# Side-chain swaps in a minibinder against the MPN domain of llmg_1515

The target was the MPN domain of UPF0758 protein llmg_1515 from *Lactococcus lactis* subsp. *cremoris*.

Target sequence: QVLSSKEYGMSLAFEMQNFEQEHLTATYLDGQNQIIEKKTIFIGAFNHATASPREILYHAVKNLSVGLLVAHNHPSGNLQPSQADKIFTKKIKNACDNIGINFIDHIIVGAGNYYSFRERDSN

Starting binder sequence: SSKAEKIAALKKRYRIFSKAIDKQLDAWALIWLKDNGIKPTSEKIMKEGRKQVKKDIHSNFQKALKKIKNQ

Predicted complex (target, then binder):
């Protein structure tokens, strides 16, 4: 069960701490915030062409997901979102909104810590 | 929420998502084929991809329904 961005973000930071490449993952949630499935979407340098919202949402629709959380690690340990990260986040949130999936958060992890778009965009 | 409310919400979500699938069925059939290592080289293959996309969501709907009923 996913209860908060902080708790889940720290869990992911621990899980992904030794990854040498970027891994983009999607966590698909039911109506009780239980994890239906956690999928690795892409391994390698993150960019728009390789992280299509359409493919991520295909799995969300197929699994009848209520909520979606995306996460990736920065092997450098730098938690600052790139411009590509910001653009991707807006695209996936808009796609979720259009189909009625609750976009929970985009979490970046590195060096045993996390960054949450939801916590930083809570205005 | 009651078991009946959860079932109603699931059925509504399945109806909405089935319509979303129909609107983008070719694109999602291509994703299904890619996930299964199949190149989309003929209309026969595309027909199978479309069939399997619909089969998968129906199967997952039945699984989710059974899970709620067994609570």
């Amino acid at each position: 069960q996913v209860l908060s961005s902080k708790e889940y973000g720290m869990s992911l930071a621990f899980e992904m701490q030794n990854f040498e490449q970027e891994h983009l993952t999607a966590t698909y949630l039911d109506g009780q915030n239980q994890i239906i499935e956690k999928k690795t979407i892409f391994i390698g340098a993150f960019n728009h062409a390789t992280a299509s919202p359409r493919e991520i949402l295909y799995h969300a629709v197929k699994n009848l997901s209520v909520g979606l959380l995306v996460a990736h690690n920065h092997p450098s340990g730098n938690l600052q979102p790139s411009q590509a990260d910001k653009i991707f986040t807006k695209k996936i949130k808009n796609a979720c909104d259009n189909i009625g999936i609750n976009f929970i958060d985009h979490i970046i992890v590195g060096a045993g810590n996390y960054y949450s778009f939801r916590e930083r965009d809570s205005n | 929420s009651s078991k009946a409310e959860k079932i109603a919400a699931l059925k509504k979500r399945y109806r909405i998502f089935s319509k979303a699938i129909d609107k983008q069925l070719d694109a999602w059939a291509l994703i299904w084929l890619k996930d299964n290592g199949i190149k989309p080289t003929s209309e026969k293959i595309m027909k199978e991809g479309r069939k399997q996309v619909k089969k998968d969501i129906h199967s997952n709907f039945q699984k989710a329904l059974k899970k709620i009923k067994n609570q």

All structures and effects on binding were predicted computationally, and none was measured.

## F17D+A27V

Predicted binding after F17D+A27V was far weaker than that of the starting design, which remained the baseline. Binder Phe17 had rested against target Val61, Leu64, Ile99 and Ile101, whereas Asp17 reached only Val61. Binder Val27 met target Arg54 as alanine had. Placing a charge on a hydrophobic patch was the likelier fault.

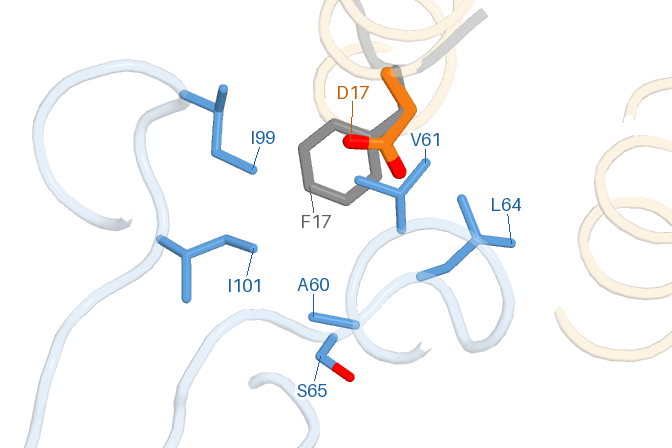
F17D, with the old side chain in gray, the new one in orange, and target residues including Val61, Leu64 and Ile101 in blue. Each close-up shows one of several predicted models, with close polar atoms joined by dashes; the discussion ignores those that don't recur across predictions.

## R13Q+F17Q

Introducing R13Q+F17Q sharply lowered the computed affinity. Binder Arg13 had lain against target Leu64 and Val66 and hydrogen-bonded to the backbone of Ser65 and Gly100; glutamine kept only Ser65 and Val66. Binder Gln17 touched only target Val61, suggesting that even an uncharged polar group suited this patch poorly.

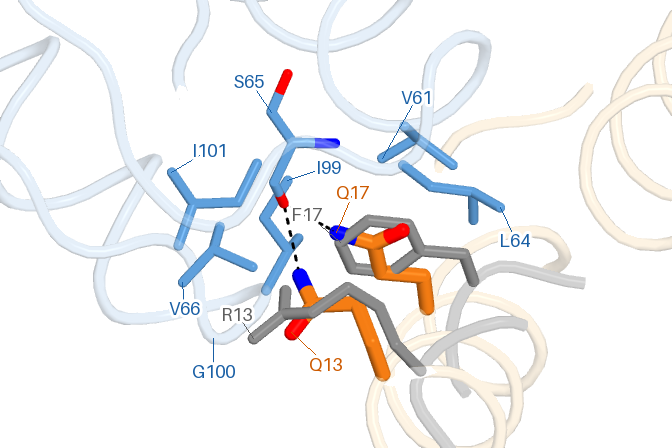
R13Q+F17Q beside target Val61, Leu64, Ser65, Val66 and Gly100.

## R13I+D35R+D56I+N60Q

R13I+D35R+D56I+N60Q was expected to make a much looser binder. The variant could not be placed reliably, so contacts offered no explanation, although isoleucine could not have supplied the side-chain hydrogen bonds of binder Arg13.

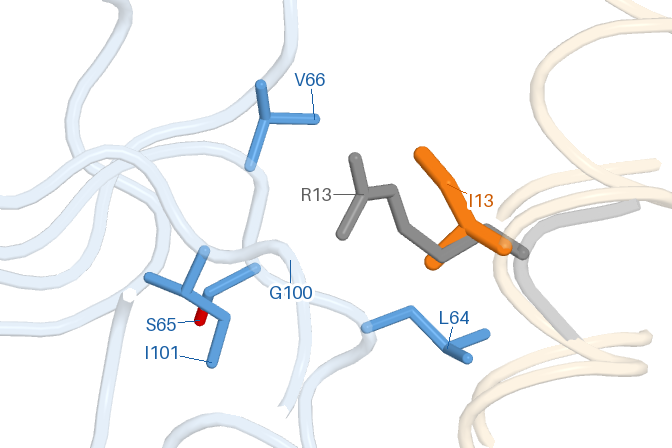
R13I, overlaid on the earlier pose, near target Leu64, Ser65 and Gly100.

## R13E+I21W+A27Y+I31V

For R13E+I21W+A27Y+I31V, the prediction was strongly unfavorable. No dependable pose emerged. Glutamate at binder position 13 could not donate hydrogen bonds as arginine had, and the new rings may have crowded target Val61 and Arg54.

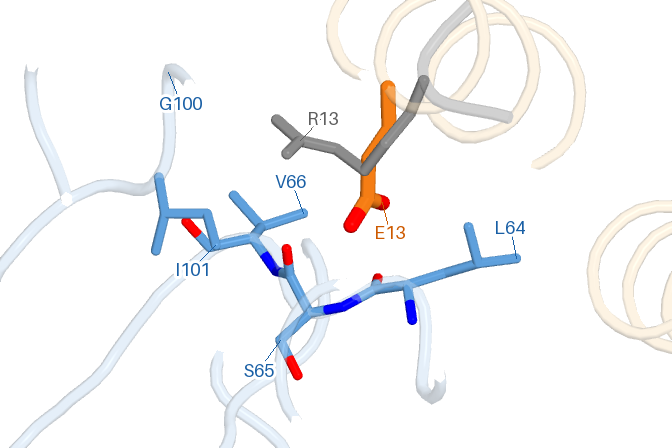
R13E beside target Leu64, Ser65, Val66 and Gly100.

## F17T+V53K+D56Y+Q71D

Engineered into the baseline, F17T+V53K+D56Y+Q71D greatly loosened modelled binding. The binder's position was again uncertain, leaving the loss of its Phe17 ring a plausible but unproven cause.

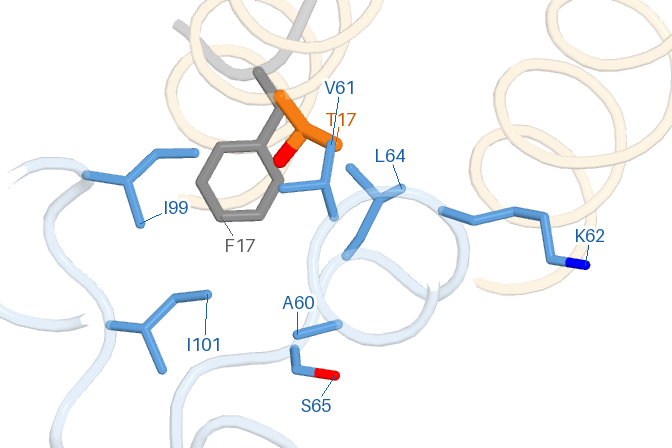
F17T, overlaid on the earlier pose, near target Val61, Leu64 and Ile101.

## Q24F+Q52G

Modelling suggested that, upon Q24F+Q52G, the binder gained affinity, and this design became the baseline. Binder Gln24 had only grazed target Arg54; in a shifted pose, Phe24 lay against target Asn98, Ile99 and Gly100. Binder position 52, previously without a lasting contact, now brushed target Tyr58.

Binder Arg13 exchanged target Ser65, Val66 and Gly100 for Ile36 and the Asn63 backbone. Added nonpolar burial may have helped, but neither swap was tested alone.

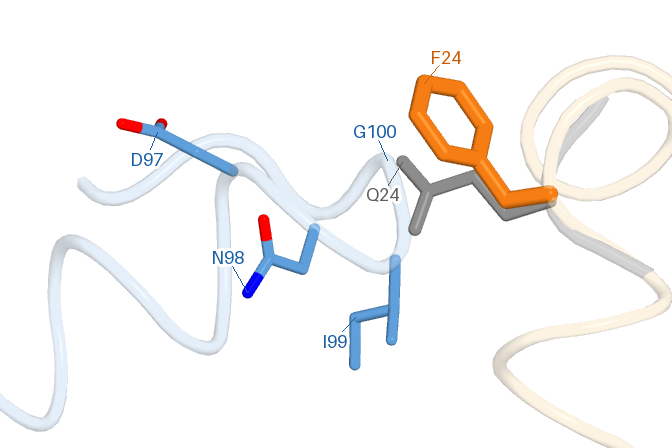
Q24F near target Asn98, Ile99 and Gly100, with the old binder overlaid on the new pose.

## A27E+S59N

Predicted binding after A27E+S59N was weaker. Binder Glu27 formed a salt bridge with target Arg54, while binder position 59 still had no stable partner. However, the pose moved, and binder Arg13 lost target Ile36, Asn63 and its packing against Leu64. The salt bridge and other new contacts apparently did not compensate.

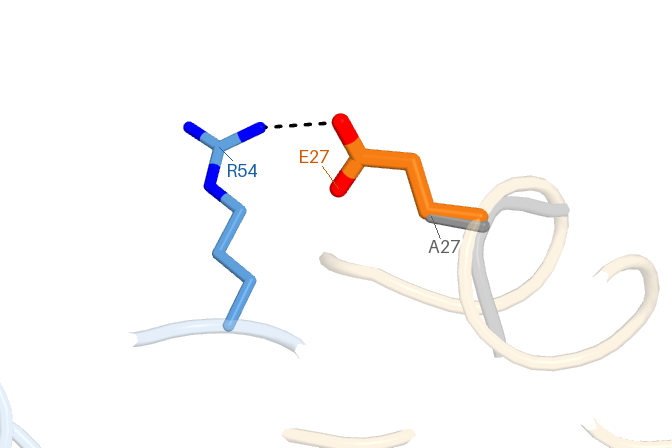
A27E beside target Arg54, with the old binder overlaid on the new pose.

## A20V+W28F+I31F+I57T

Introducing A20V+W28F+I31F+I57T raised the predicted affinity, and all four swaps entered the baseline. The pose shifted again. Binder Phe28 kept target Tyr58 and Val61 but gave up tryptophan's reach to Leu57, Ile99 and Ile101. Binder Phe31 covered target Arg54, Glu55 and Tyr58, while binder Val20 and Thr57, at previously marginal positions, settled against target Ile99 and Lys62, respectively.

Binder Arg13 returned to target Ser65, Val66 and Gly100, and binder Phe24 now met target Arg54. The phenyl rings may have fitted the target helix better, although no swap could be credited individually.

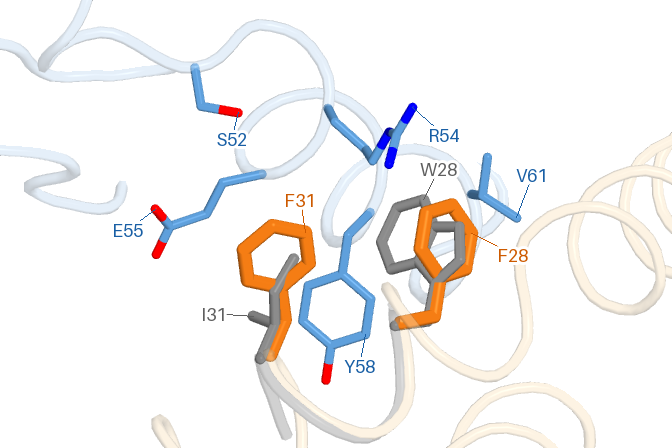
W28F+I31F near target Arg54, Glu55, Tyr58 and Val61, with the old binder overlaid on the new pose.

## S2T+K6Q

S2T+K6Q was expected to make the binder neither appreciably tighter nor looser, and was not retained. Binder Gln6 replaced lysine's packing against target Gln32 with a hydrogen bond, apparently an even exchange. Position 2, in a binder loop, made no lasting contact.

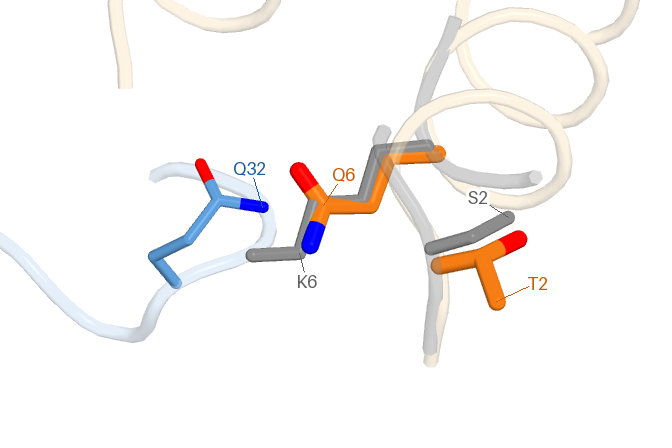
S2T+K6Q with target Gln32.

## K6R+F17L+F31L+D35Q

The computed effect of K6R+F17L+F31L+D35Q was unfavorable. Binder Leu17 kept target Val61 and Leu64 but fell short of Ile101, and binder Arg6 only skimmed target Gln32. Binder Leu31 retained phenylalanine's partners, though the salt bridge from binder Lys34 to target Glu55 disappeared. These losses seemingly outweighed new hydrogen bonds from binder Gln35 to target Tyr58 and Lys62.

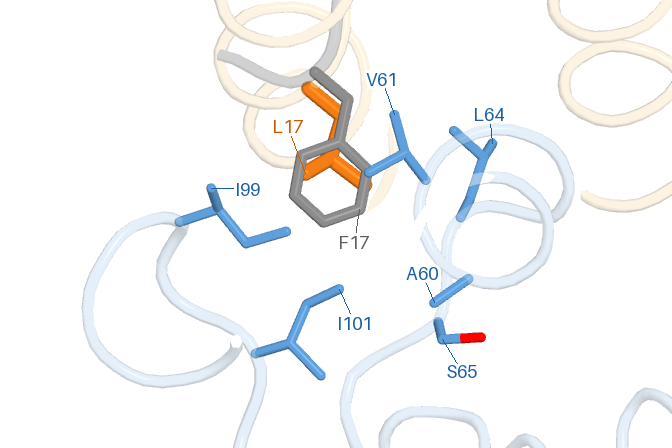
F17L among target Val61, Leu64 and Ile101.

## R13L+F17L+F24H+D35N

Built into the baseline, R13L+F17L+F24H+D35N loosened predicted binding. Binder Leu13 kept only target Leu64, with no backbone hydrogen bonds, and binder Leu17 again missed target Ile101. The binder's His24 and Asn35 made merely glancing contacts. Hydrophobicity alone seemed insufficient at positions 13 and 17.

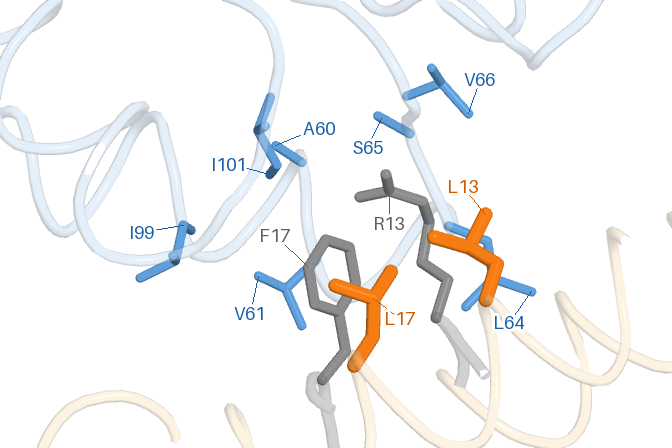
R13L+F17L beside target Val61, Leu64, Ser65, Val66 and Ile101.

## F17L+V53W

Modelling indicated a large loss of affinity upon F17L+V53W. Binder Trp53 reached target Tyr58, Val61 and Lys62, where valine had hardly touched, but binder Leu17 lacked target Ile101. The binder's Leu10, Phe24 and Thr57 also lost their packing, so the bulky indole may have disturbed the wider fit.

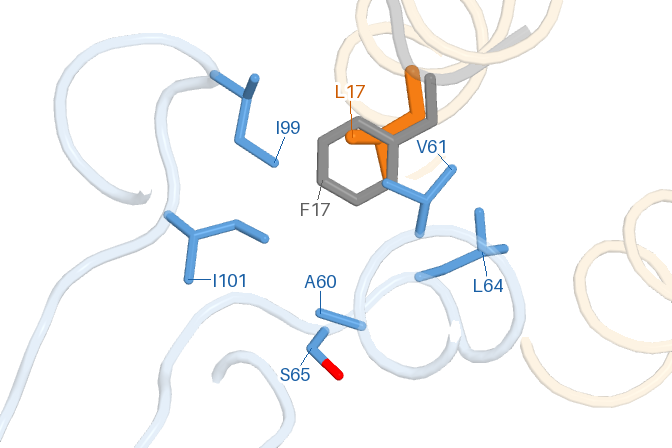
F17L near target Ala60, Val61, Leu64 and Ile101.

## T57D+K67R

Predicted binding after T57D+K67R was much weaker. Binder Thr57 had rested on target Lys62, and binder Lys67 had paired with target Asp30. Both swaps looked compatible with those charges, and without a trustworthy pose the result went unexplained.

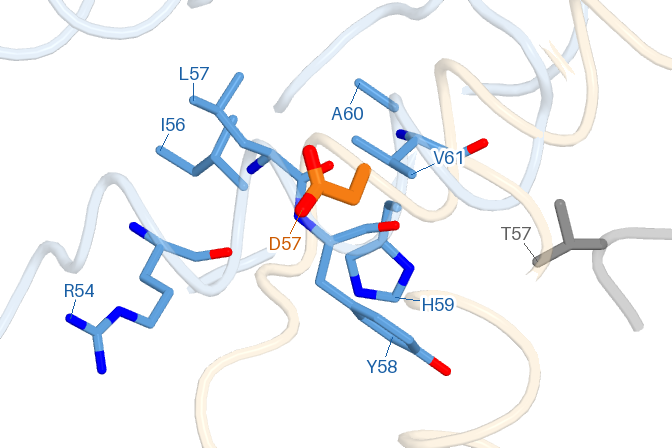
T57D, overlaid on the earlier pose, with target Tyr58, His59 and Val61.

## F17Y+I21V

Introducing F17Y+I21V roughly maintained the computed affinity, and the baseline stood. Binder Tyr17 preserved the packing against target Val61, Leu64 and Ile101 and bonded to the Ser65 backbone, which binder Arg13 released. The shorter binder Val21 nearly lost target Val61. This step suggested that an aromatic ring reaching target Ile101 was the useful feature at position 17.

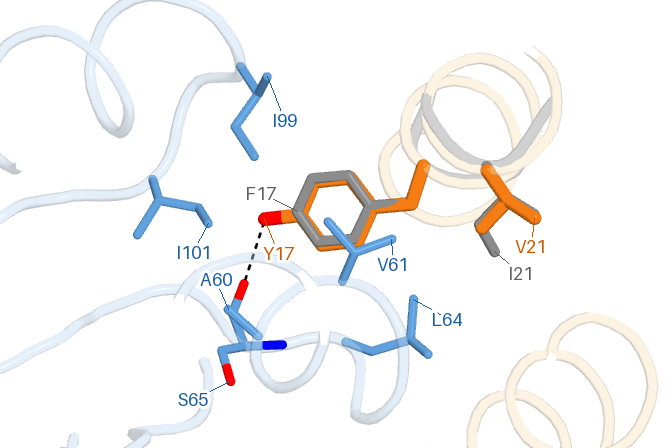
F17Y+I21V beside target Val61, Leu64, Ser65 and Ile101.

## R13W+D56Y

R13W+D56Y was predicted to give a far looser binder. Binder Trp13 lay against target Val66 and Gly100 but lost Leu64 and the backbone hydrogen bonds. Binder Tyr56 met target Lys62 as aspartate had, making the loss of arginine the likelier cause.

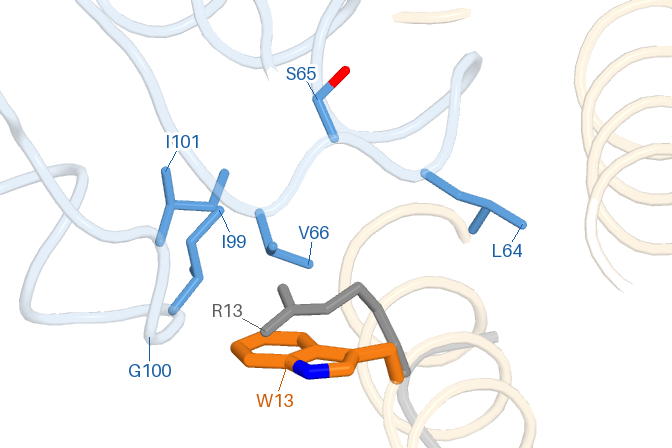
R13W beside target Leu64, Ser65, Val66 and Gly100.

## S2T+K6Q+F24K+K47T

The prediction for S2T+K6Q+F24K+K47T was about neutral, and the swaps were not kept. Binder Lys24 gave up the ring's contact with target Arg54, while binder Gln6 hydrogen-bonded to target Gln32 and binder Asp35 paired with target Lys62. Neither threonine engaged the target steadily. Binder Phe24 was thus either dispensable in this pose or compensated for.

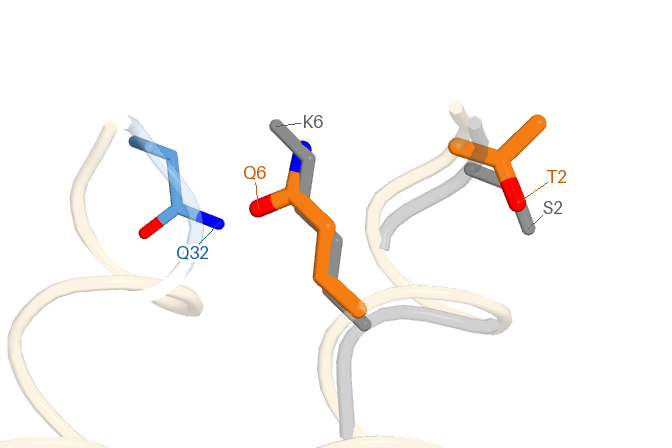
S2T+K6Q shown with target Gln32.

## I16L+F17V+V20F+F61L

Added to the baseline, I16L+F17V+V20F+F61L loosened modelled binding. Binder Val17 lost target Ile101, whereas binder Phe20 kept target Ile99 and binder Leu16 remained peripheral. Closer packing of binder Leu61 against target Leu64 and new salt bridges to target Lys62 apparently could not make up for the missing ring at position 17.

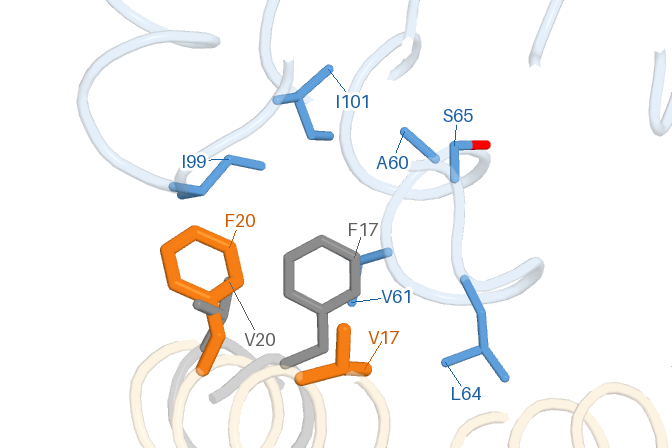
F17V+V20F near target Val61, Leu64, Ile99 and Ile101.

## F28A+W32I

Modelling suggested that the binder lost affinity upon F28A+W32I. Binder Ala28 still touched target Tyr58 but no longer reached Val61, and binder position 32 stayed marginal. The binder's Val20, Phe24 and Thr57 lost their packing too, hinting that its Phe28 had helped seat the surrounding surface.

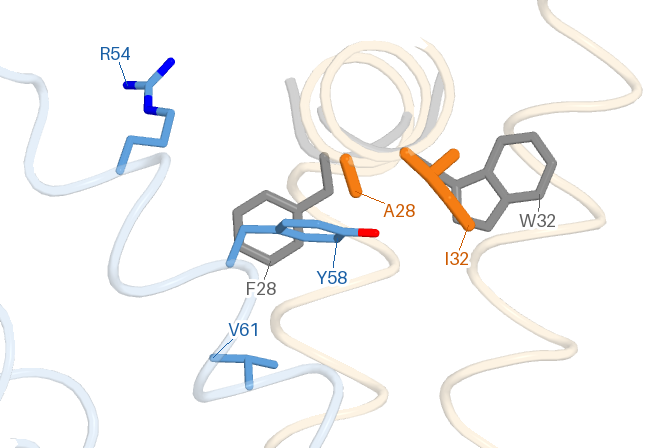
F28A+W32I beside target Arg54, Tyr58 and Val61.

## The final design and what the predictions favored

The best design carried A20V+Q24F+W28F+I31F+Q52G+I57T. It had a confidently modelled interface and was predicted to bind far better than the starting design.

Final binder sequence: SSKAEKIAALKKRYRIFSKVIDKFLDAFALFWLKDNGIKPTSEKIMKEGRKGVKKDTHSNFQKALKKIKNQ

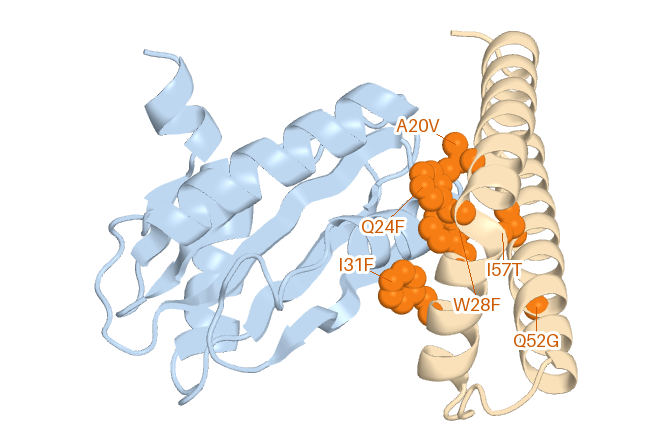
The final complex, with the target in pale blue, the binder in pale orange and side chains changed from the start as orange spheres.

The predictions favored an interface carried mainly by the binder's first helix. Position 17 called for phenylalanine or tyrosine, spanning target Val61, Leu64 and Ile101. Position 13 was best served by arginine, which combined packing with hydrogen bonds to the target backbone at Ser65 and Gly100. Phenylalanines at binder positions 28 and 31 covered the target helix around Tyr58, and were favored together with valine at 20 against target Ile99 and threonine at 57 against target Lys62. Binder Lys34 and Lys67 added salt bridges to target Glu55 and Asp30, while binder positions 2, 6 and 24 tolerated some change.

The predictions disfavored designs that replaced binder Arg13, put a non-aromatic residue at 17, or carried alanine at 28, tryptophan at 53 or aspartate at 57. Extra polar contacts elsewhere did not rescue designs with diminished central packing. Because every step combined swaps, these preferences for individual positions remained inferences.